# Nanobody mutations against a plasmid stabilization protein

The target is a plasmid stabilization protein from Candidatus Yanofskybacteria.

Target sequence: MNWSVIITEKAKKSLRRIPRSDYNIISNIIDKLKLNPFLSSVQKLKADTDTWRLRTGNYRIFLKLFPNEKVVFVLNVKRRTATTY

Starting nanobody, numbered sequentially along its chain: QVQLQESGGGLVQTGGSLRLSCKASGRLSSDYAVAWSRQAPGKQREFVASIFLKNGRTYYSGSVKGRFTVSRDNAKETVYLQMNDLKPEDSAVYYCAAFKIFTGLSLDDSSEYWGRGTQVTVSS

In silico complex, binder last:
């Protein structure tokens, strides 16, 4: 039932640069996605893919979901700015 | 650790076909997904196609769906990208990548391995 995770090197690099408390929050949210990816504040991006955006505090987490494989693909983590609201 | 090498790129006319290969020097076990991406000069790298090795399921970007096919040869540790009905906008360096699937978030282990790329050029 639990989902597995792929995480890009780009997303990992971003996560290494943030405060530990923010990392712990993001890690806990990803763990919750592994149980049910649709319980979070997830928004589908309007590109030509199933790319989703998850808002958490000062961050946006960009994801792809693969329900058949039960995989959450973490594409990027960005800090909120005027362009990422 | 996995090392990847792409091959099969070249020059082809519009409407033509090419088959790219992505050969792994290490084992690609079922806990990997393999993806093709491409990057044209002055543009960001974009997703093209992928295959999950556990179940063989494939995914395609909208711009290539119906024209490109990704497949795997389990015996040779090779993933292929068959590209048909090529267009000038398909011209790019094509990269394959292997992404390890984890049960949890890990920042310390390498999880993403890239080839050096192969050039595809589609002339008018």
């Amino acid at each position: 039932m639990n989902w597995s995770v792929i995480i890009t090197e780009k997303a990992k690099k971003s996560l290494r640069r943030i405060p530990r408390s923010d990392y712990n929050i993001i890690s806990n949210i990803i763990d919750k996605l592994k149980l049910n990816p649709f319980l979070s504040s997830v928004q589908k991006l309007k590109a030509d893919t199933d790319t989703w955006r998850l808002r958490t505090g000062n961050y946006r987490i960009f994801l792809k979901l693969f329900p058949n494989e039960k995989v959450v693909f973490v594409l990027n983590v960005k800090r909120r700015t005027a362009t990422t609201y | 650790q996995v090392q990847l090498q792409e091959s099969g790129g070249g020059l082809v006319q519009t409407g033509g076909s090419l088959r790219l290969s992505c050969k792994a020097s290490g084992r690609l076990s079922s806990d990997y997904a393999v993806a093709w991406s491409r990057q044209a000069p002055g543009k960001q790298r974009e997703f093209v196609a992928s295959i999950f090795l556990k179940n063989g399921r494939t995914y395609y970007s909208g711009s290539v769906k119906g024209r490109f096919t990704v497949s795997r040869d389990n015996a040779k540790e090779t993933v292929y990208l068959q590209m048909n009905d090529l267009k000038p906008e398909d011209s790019a360096v094509y990269y394959c990548a292997a992404f390890k699937i984890f049960t949890g978030l890990s920042l310390d282990d390498s999880s993403e391995y890239w080839g050096r790329g192969t050039q595809v050029t589609v002339s008018s």

Every structure and outcome here comes from computer prediction, and none has been measured in a laboratory.

1. The first variant is F52L+F99L+S106P. In the nanobody, F52 of CDR2 rests against the target's F66, E69 and V71. In CDR3, F99 lies on target I6 and F73, while S106 only grazes target I7 and K12. The variant is predicted to bind far more weakly, so the starting sequence remains the working design. No reliable complex emerges, leaving no new contacts to read. Two rings are lost and proline restricts the loop, and any of these changes could be responsible.

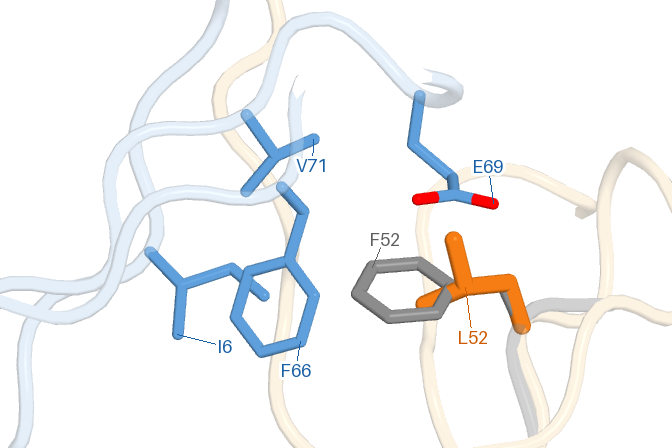
F52L overlaid on the earlier pose, with the old side chain gray, the new one orange, and target I6, F66, E69 and V71 blue. In every panel, a dashed line is a polar contact in that particular model; the text counts only contacts that most of the models share.

2. F52L alone changes the nanobody ring that meets target F66, E69 and V71. This variant too is predicted to bind much more weakly, and it is dropped. Again there is no dependable placement on the target. Leucine is hydrophobic but lacks a broad, flat face, which suggests that shape matters here. This mutation could by itself account for the first result, so that result says little about F99L or S106P.

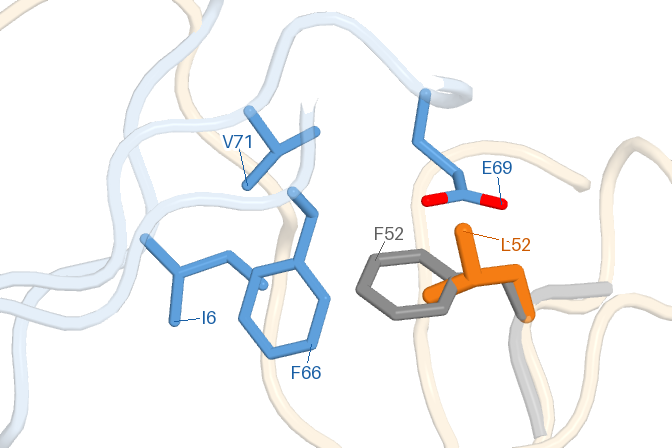
F52L on the earlier pose, beside target I6, F66, E69 and V71.

3. F52I+T103S+L105A pairs another replacement of F52 with two mutations in CDR3. The backbone of nanobody T103 hydrogen-bonds to target K34, and L105 sits against target I7 and the helix residues Y23 and S27. Predicted binding is far weaker, and the working design stands. The model cannot settle on a pose. Losing the ring at 52 and most of the side chain at 105 plausibly strips packing from two separate patches.

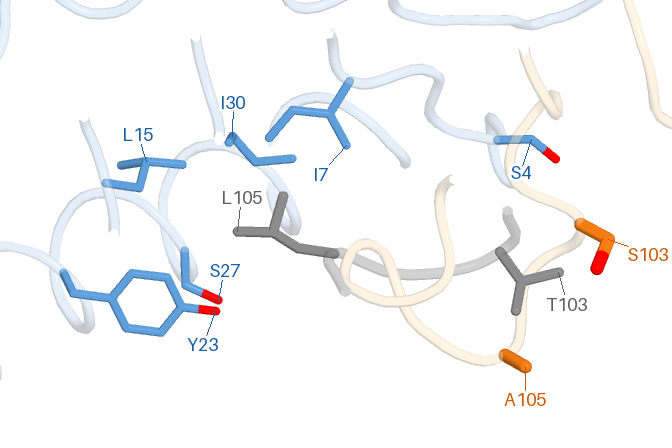
L105A and T103S on the earlier pose, with target I7, Y23, S27 and I30.

4. F52W puts a larger aromatic group where the nanobody's phenylalanine touches target F66, E69 and V71. It is predicted to bind far more weakly and is set aside, with no trustworthy structure to inspect. Since leucine and tryptophan each have this effect alone, the site probably asks for a particular size and shape, beyond being greasy or aromatic.

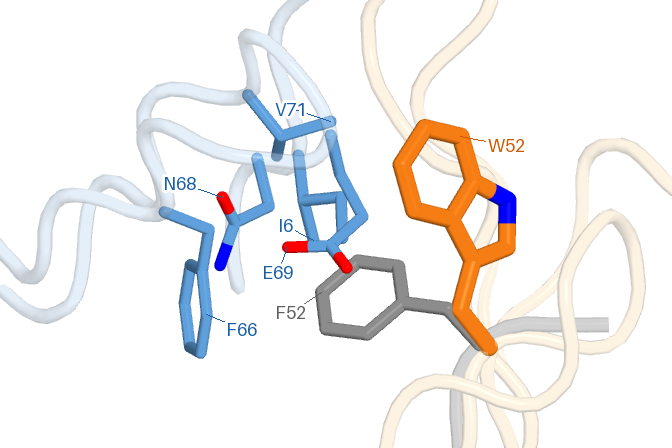
F52W on the earlier pose, near target F66, N68, E69 and V71.

5. In A33S+F99P+L105F, the nanobody's A33 in CDR1 just reaches target I6, F99 covers target I6 and F73, and L105 meets target I7, Y23 and S27. The prediction is much weaker binding, so none of these mutations is kept. The binding mode becomes uncertain. Proline removes both a ring and a backbone NH, which may be costly, but its effect cannot be separated from the others.

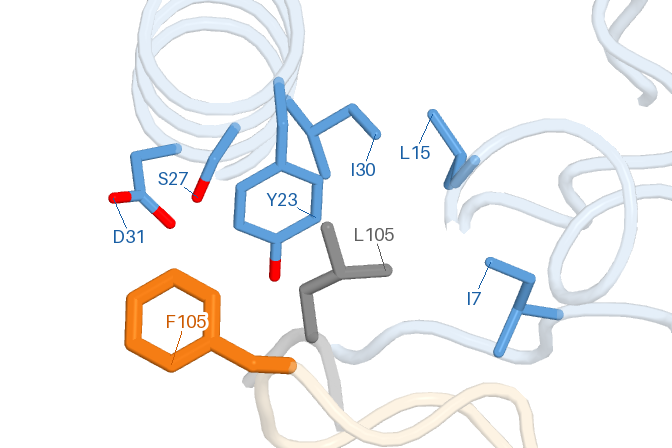
L105F on the earlier pose, among target I7, Y23, S27 and I30.

6. F52A+N55H+I101D alters F52, with its three target contacts, and two more nanobody residues. N55 in CDR2 touches and hydrogen-bonds to target E69, and I101 in CDR3 leans on target I6 and V71. The variant is expected to bind far more weakly and is discarded. It cannot be placed with any certainty. Alanine would leave a gap at 52, and aspartate would bring a charge against nonpolar side chains, so there are at least two likely penalties.

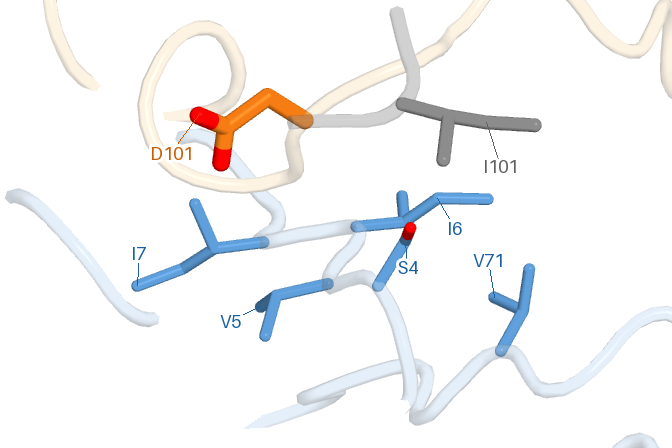
I101D on the earlier pose, facing target V5, I6, I7 and V71.

7. L105V+S106Y+L107Y rewrites three consecutive CDR3 residues. L105 contacts target I7, Y23 and S27, and S106 brushes target I7 and K12. L107 nestles against target K12, L15 and Y23, with a backbone hydrogen bond to target R16. The set is predicted to bind much more weakly, and the working design is unchanged. No clear pose results. A shorter side chain followed by two bulky ones may simply not match the helical surface.

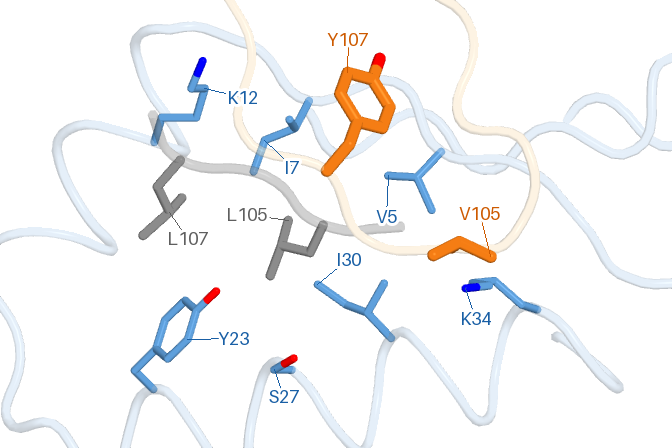
L107Y and L105V on the earlier pose, with target I7, K12, Y23 and S27.

8. F52L+F99L+S111T again replaces the nanobody rings lying on target F66 and F73. It also changes S111, which hydrogen-bonds to target K12 and to the backbone of target I7. Binding is predicted to be far weaker, and the variant is left behind without a credible complex. Because F52L is enough to do this, the result cannot tell us whether threonine is acceptable at 111.

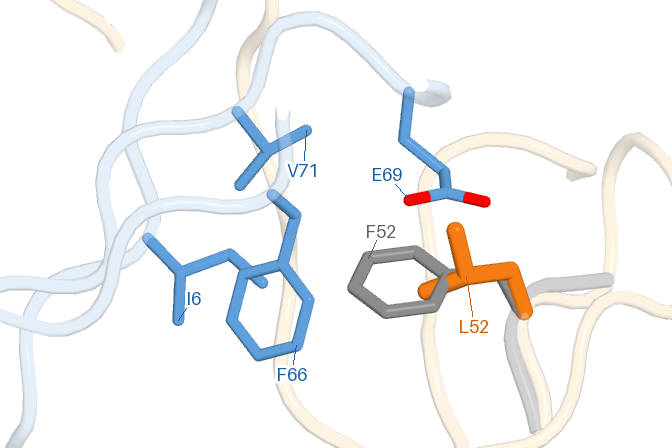
F52L on the earlier pose, next to target I6, F66, E69 and V71.

9. R57Y+L105V+S106E reaches both loops. Nanobody R57 in CDR2 lies along target N68 and E69, L105 rests on target I7, Y23 and S27, and S106 makes only glancing contact with target I7 and K12. This variant is predicted to bind far more weakly and is not retained. Its position on the target is unresolved. Removing a positive charge near target E69 could hurt, as could shortening the leucine.

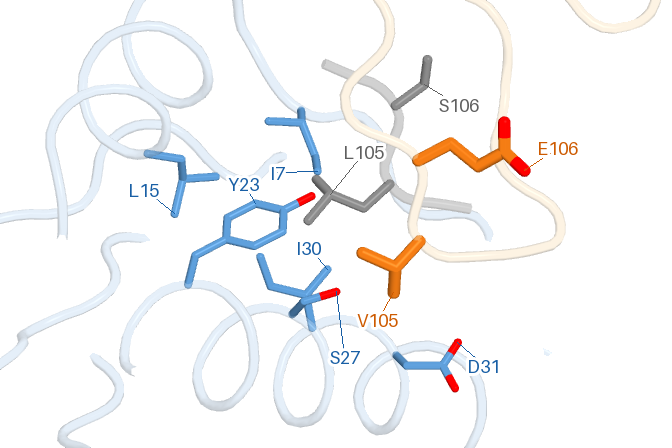
L105V and S106E, with target I7, L15, Y23 and S27.

10. L105F, on its own, enlarges the nanobody side chain that meets target I7, Y23 and S27. It is predicted to bind much more weakly, so the leucine stays. The model again finds no convincing arrangement. A rigid ring may be too large for this spot, and the mutation could be enough to explain variant 5. Alanine and valine also fared poorly here, though only alongside other changes.

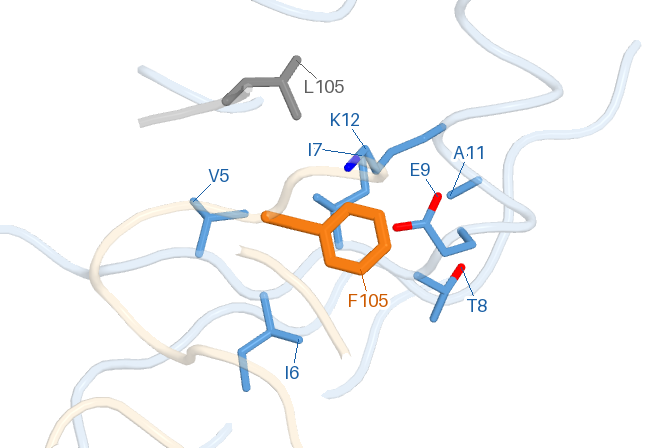
L105F on the earlier pose, with target V5, I6, I7 and K12.

11. N55S+G104S+S110E changes the nanobody asparagine that touches and hydrogen-bonds to target E69, plus two peripheral CDR3 residues. G104 skims target K34, and S110 skims target E9 and K12. The variant is predicted to bind more tightly and becomes the working design. S55 keeps the hydrogen bond to target E69 with less packing, while S104 and E110 remain in only slight contact with target K34 and K12, respectively. These contacts do not explain the gain. Serine might steady the loop, or glutamate might favor the nearby lysine, but no single mutation can be credited.

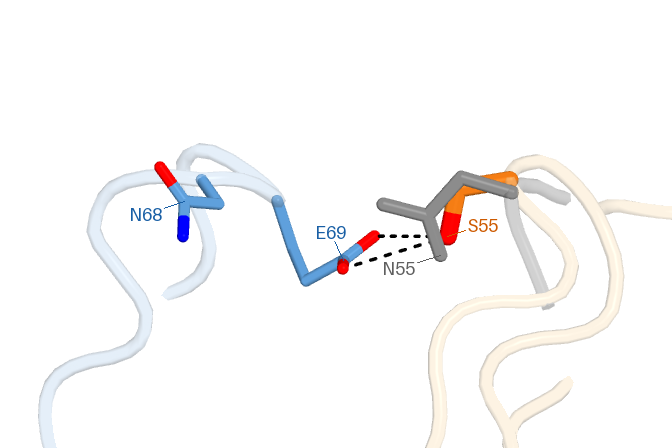
N55S beside target N68 and E69.

12. A33L lengthens the CDR1 side chain that scarcely reaches target I6. Tighter binding is predicted, and the mutation joins the working design. L33 now packs against target I6 and F73, although nanobody I101 loses its contact with target V71. The leucine probably fills spare room over the hydrophobic face of the target's strands, where nanobody F99 also rests. As the only mutation in this variant, it can take the credit.

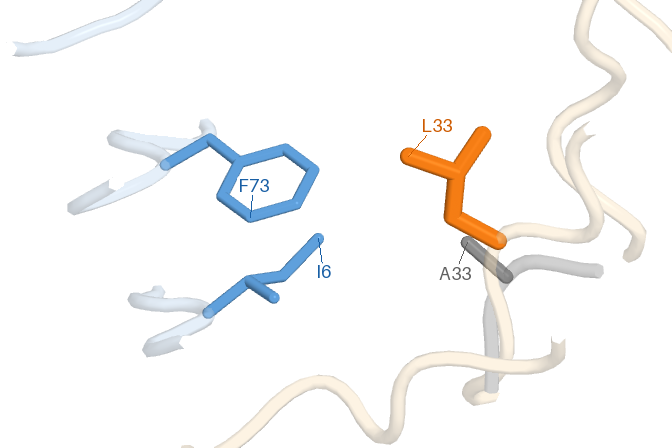
A33L with target I6 and F73.

13. F99M+T103P+L107Y involves three CDR3 contacts: F99 on target I6 and F73, the T103 backbone bonded to target K34, and L107 against target K12, L15 and Y23, its backbone bonded to R16. The variant is predicted to bind far more weakly than the working design and is abandoned. No pose can be trusted. A lost ring, a constrained backbone and added bulk at 107 are all possible causes.

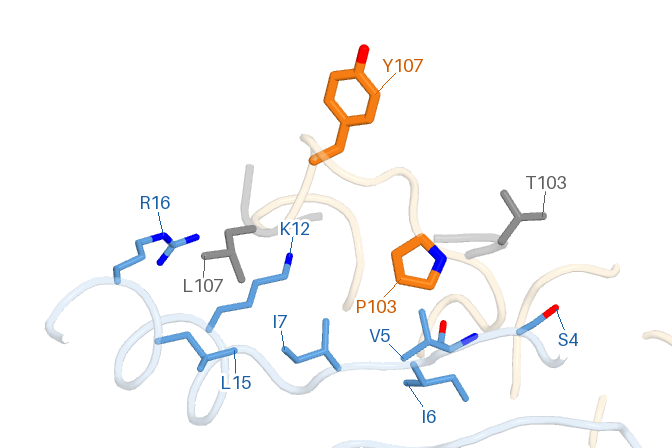
L107Y and T103P on the earlier pose, with target V5, I7, K12, L15 and R16.

14. F52Y+S106I+D109E adds a hydroxyl to the nanobody ring on target F66, E69 and V71. It also replaces the lightly contacting S106 and lengthens D109, whose backbone hydrogen-bonds to target K12. Much weaker binding is predicted, and the working design holds. The complex is too uncertain to interpret. A close fit around F52 would be consistent with this and every earlier replacement there, but tyrosine is not tested alone.

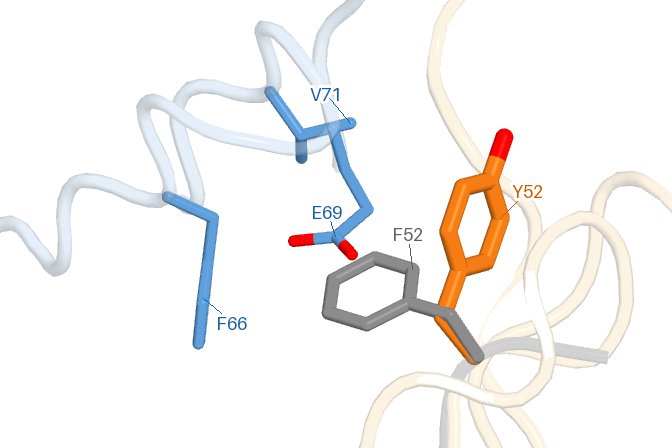
F52Y on the earlier pose, against target F66, E69 and V71.

15. F102W+S104F+E110L makes three CDR3 side chains larger or greasier. F102 forms a backbone-to-backbone hydrogen bond with target V5, S104 grazes target V5 and K34, and E110 grazes target E9 and K12. The variant is predicted to bind far more weakly and is not adopted. Here the nanobody is placed, but in a shifted pose. W102 keeps its backbone bond and spreads over target V5, I7, S27, I30 and D31. F104 meets target S27, N28 and D31, and L110 reaches target I7. Despite these and other new contacts, nanobody F52 loses target F66 and E69, and L33 loses target F73. The added bulk seems to pull the nanobody off contacts that matter more.

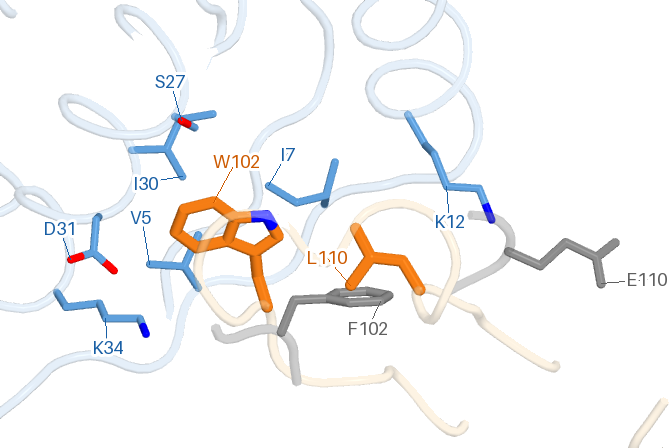
F102W and E110L, with the old binder laid onto the new pose, near target V5, I7, K12, S27 and I30.

16. F99Y adds a hydroxyl to the nanobody ring resting on target I6 and F73. Predicted binding is about the same, and the working design keeps its phenylalanine. Y99 touches the same two target residues, so the ring probably does the work and the hydroxyl is merely accommodated.

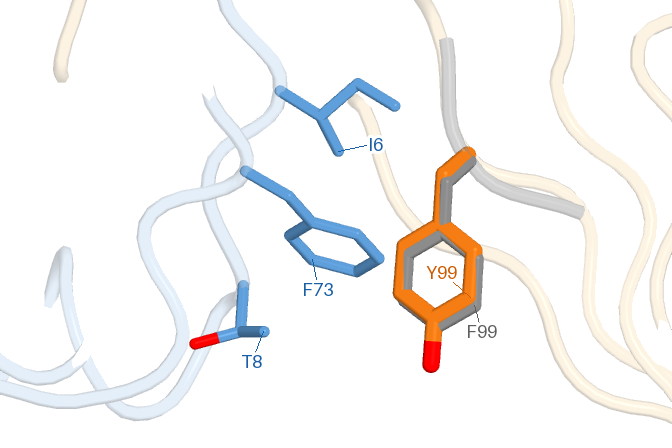
F99Y with target I6, T8 and F73.

17. R57H+Y59D+L107W changes two CDR2 residues and one in CDR3. In the working design, R57 lies along target N68 and E69 and forms a salt bridge with E69. Y59 touches target F66 and hydrogen-bonds to E69, while L107 sits on target K12, L15 and Y23 and bonds to R16 through its backbone. The variant is predicted to bind much more weakly and is rejected. H57 still touches target E69, but the salt bridge is gone. D59 gives up both tyrosine contacts, pairing with target K64 while approaching the like-charged target D50. W107 additionally reaches target I7 and I30, but loses the R16 bond for one to K12, and nanobody L105 comes off target I7. Dismantling the network around target E69 is a likely cost, though the tryptophan may contribute.

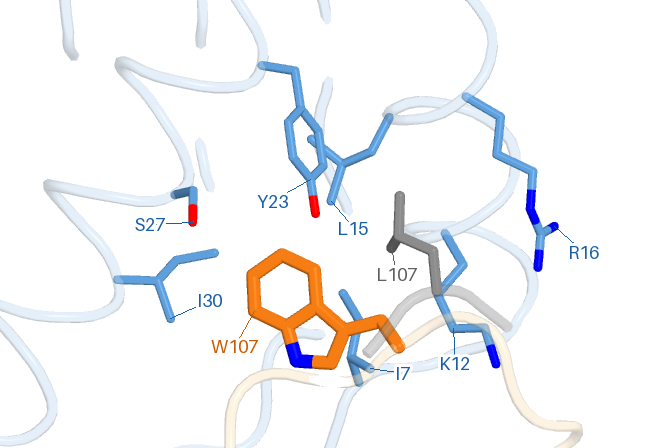
L107W among target I7, K12, L15, R16, Y23 and I30.

The best design overall is variant 12, which carries A33L+N55S+G104S+S110E. It is predicted to bind far more tightly than the starting nanobody, with a well-defined modelled interface.

Final sequence: QVQLQESGGGLVQTGGSLRLSCKASGRLSSDYLVAWSRQAPGKQREFVASIFLKSGRTYYSGSVKGRFTVSRDNAKETVYLQMNDLKPEDSAVYYCAAFKIFTSLSLDDESEYWGRGTQVTVSS

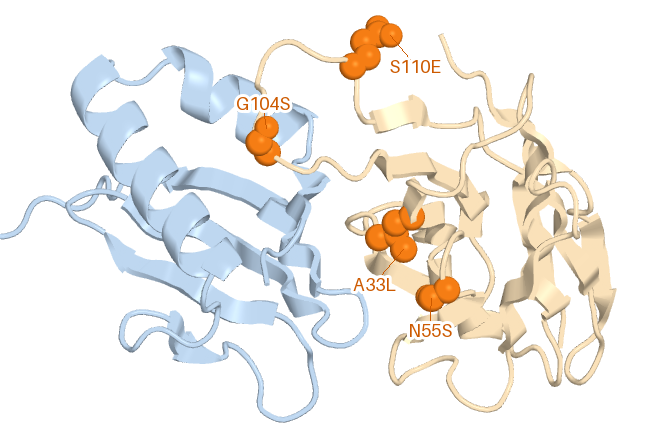
The final complex, with the target pale blue, the nanobody pale orange, and side chains that differ from the start as orange spheres.

The predictions favor a binder that covers the hydrophobic face of the target's strands with well-fitted side chains. Over target I6 and F73, that means leucine at nanobody position 33 and a ring at 99, either phenylalanine or tyrosine, with I101 also resting on target I6. Against target F66, E69 and V71, they favor phenylalanine at 52, where both leucine and tryptophan sharply weaken predicted binding. Target E69 is met by hydrogen-bond donors and a positive charge, supplied by nanobody S55, Y59 and R57.

Along the rest of CDR3, the favored design keeps leucine at 105 against target I7 and leucine at 107 against target K12, L15 and Y23. The backbones of nanobody F102, T103, L107 and D109 hydrogen-bond to target V5, K34, R16 and K12, respectively, and S111 and E112 add bonds to target K12 and E9. Serine at 104 and glutamate at 110 suit the rim, although their individual value is unknown.

The clearest things to avoid are replacing F52 and putting phenylalanine at 105. With less certainty, since these changes came only in combinations, the predictions also disfavor prolines in CDR3, large aromatics at 107, a charge at 101, and the loss of the partners of target E69. Extra bulk is favored where it appears to fill a gap, as at 33, and disfavored where it comes at the expense of established contacts.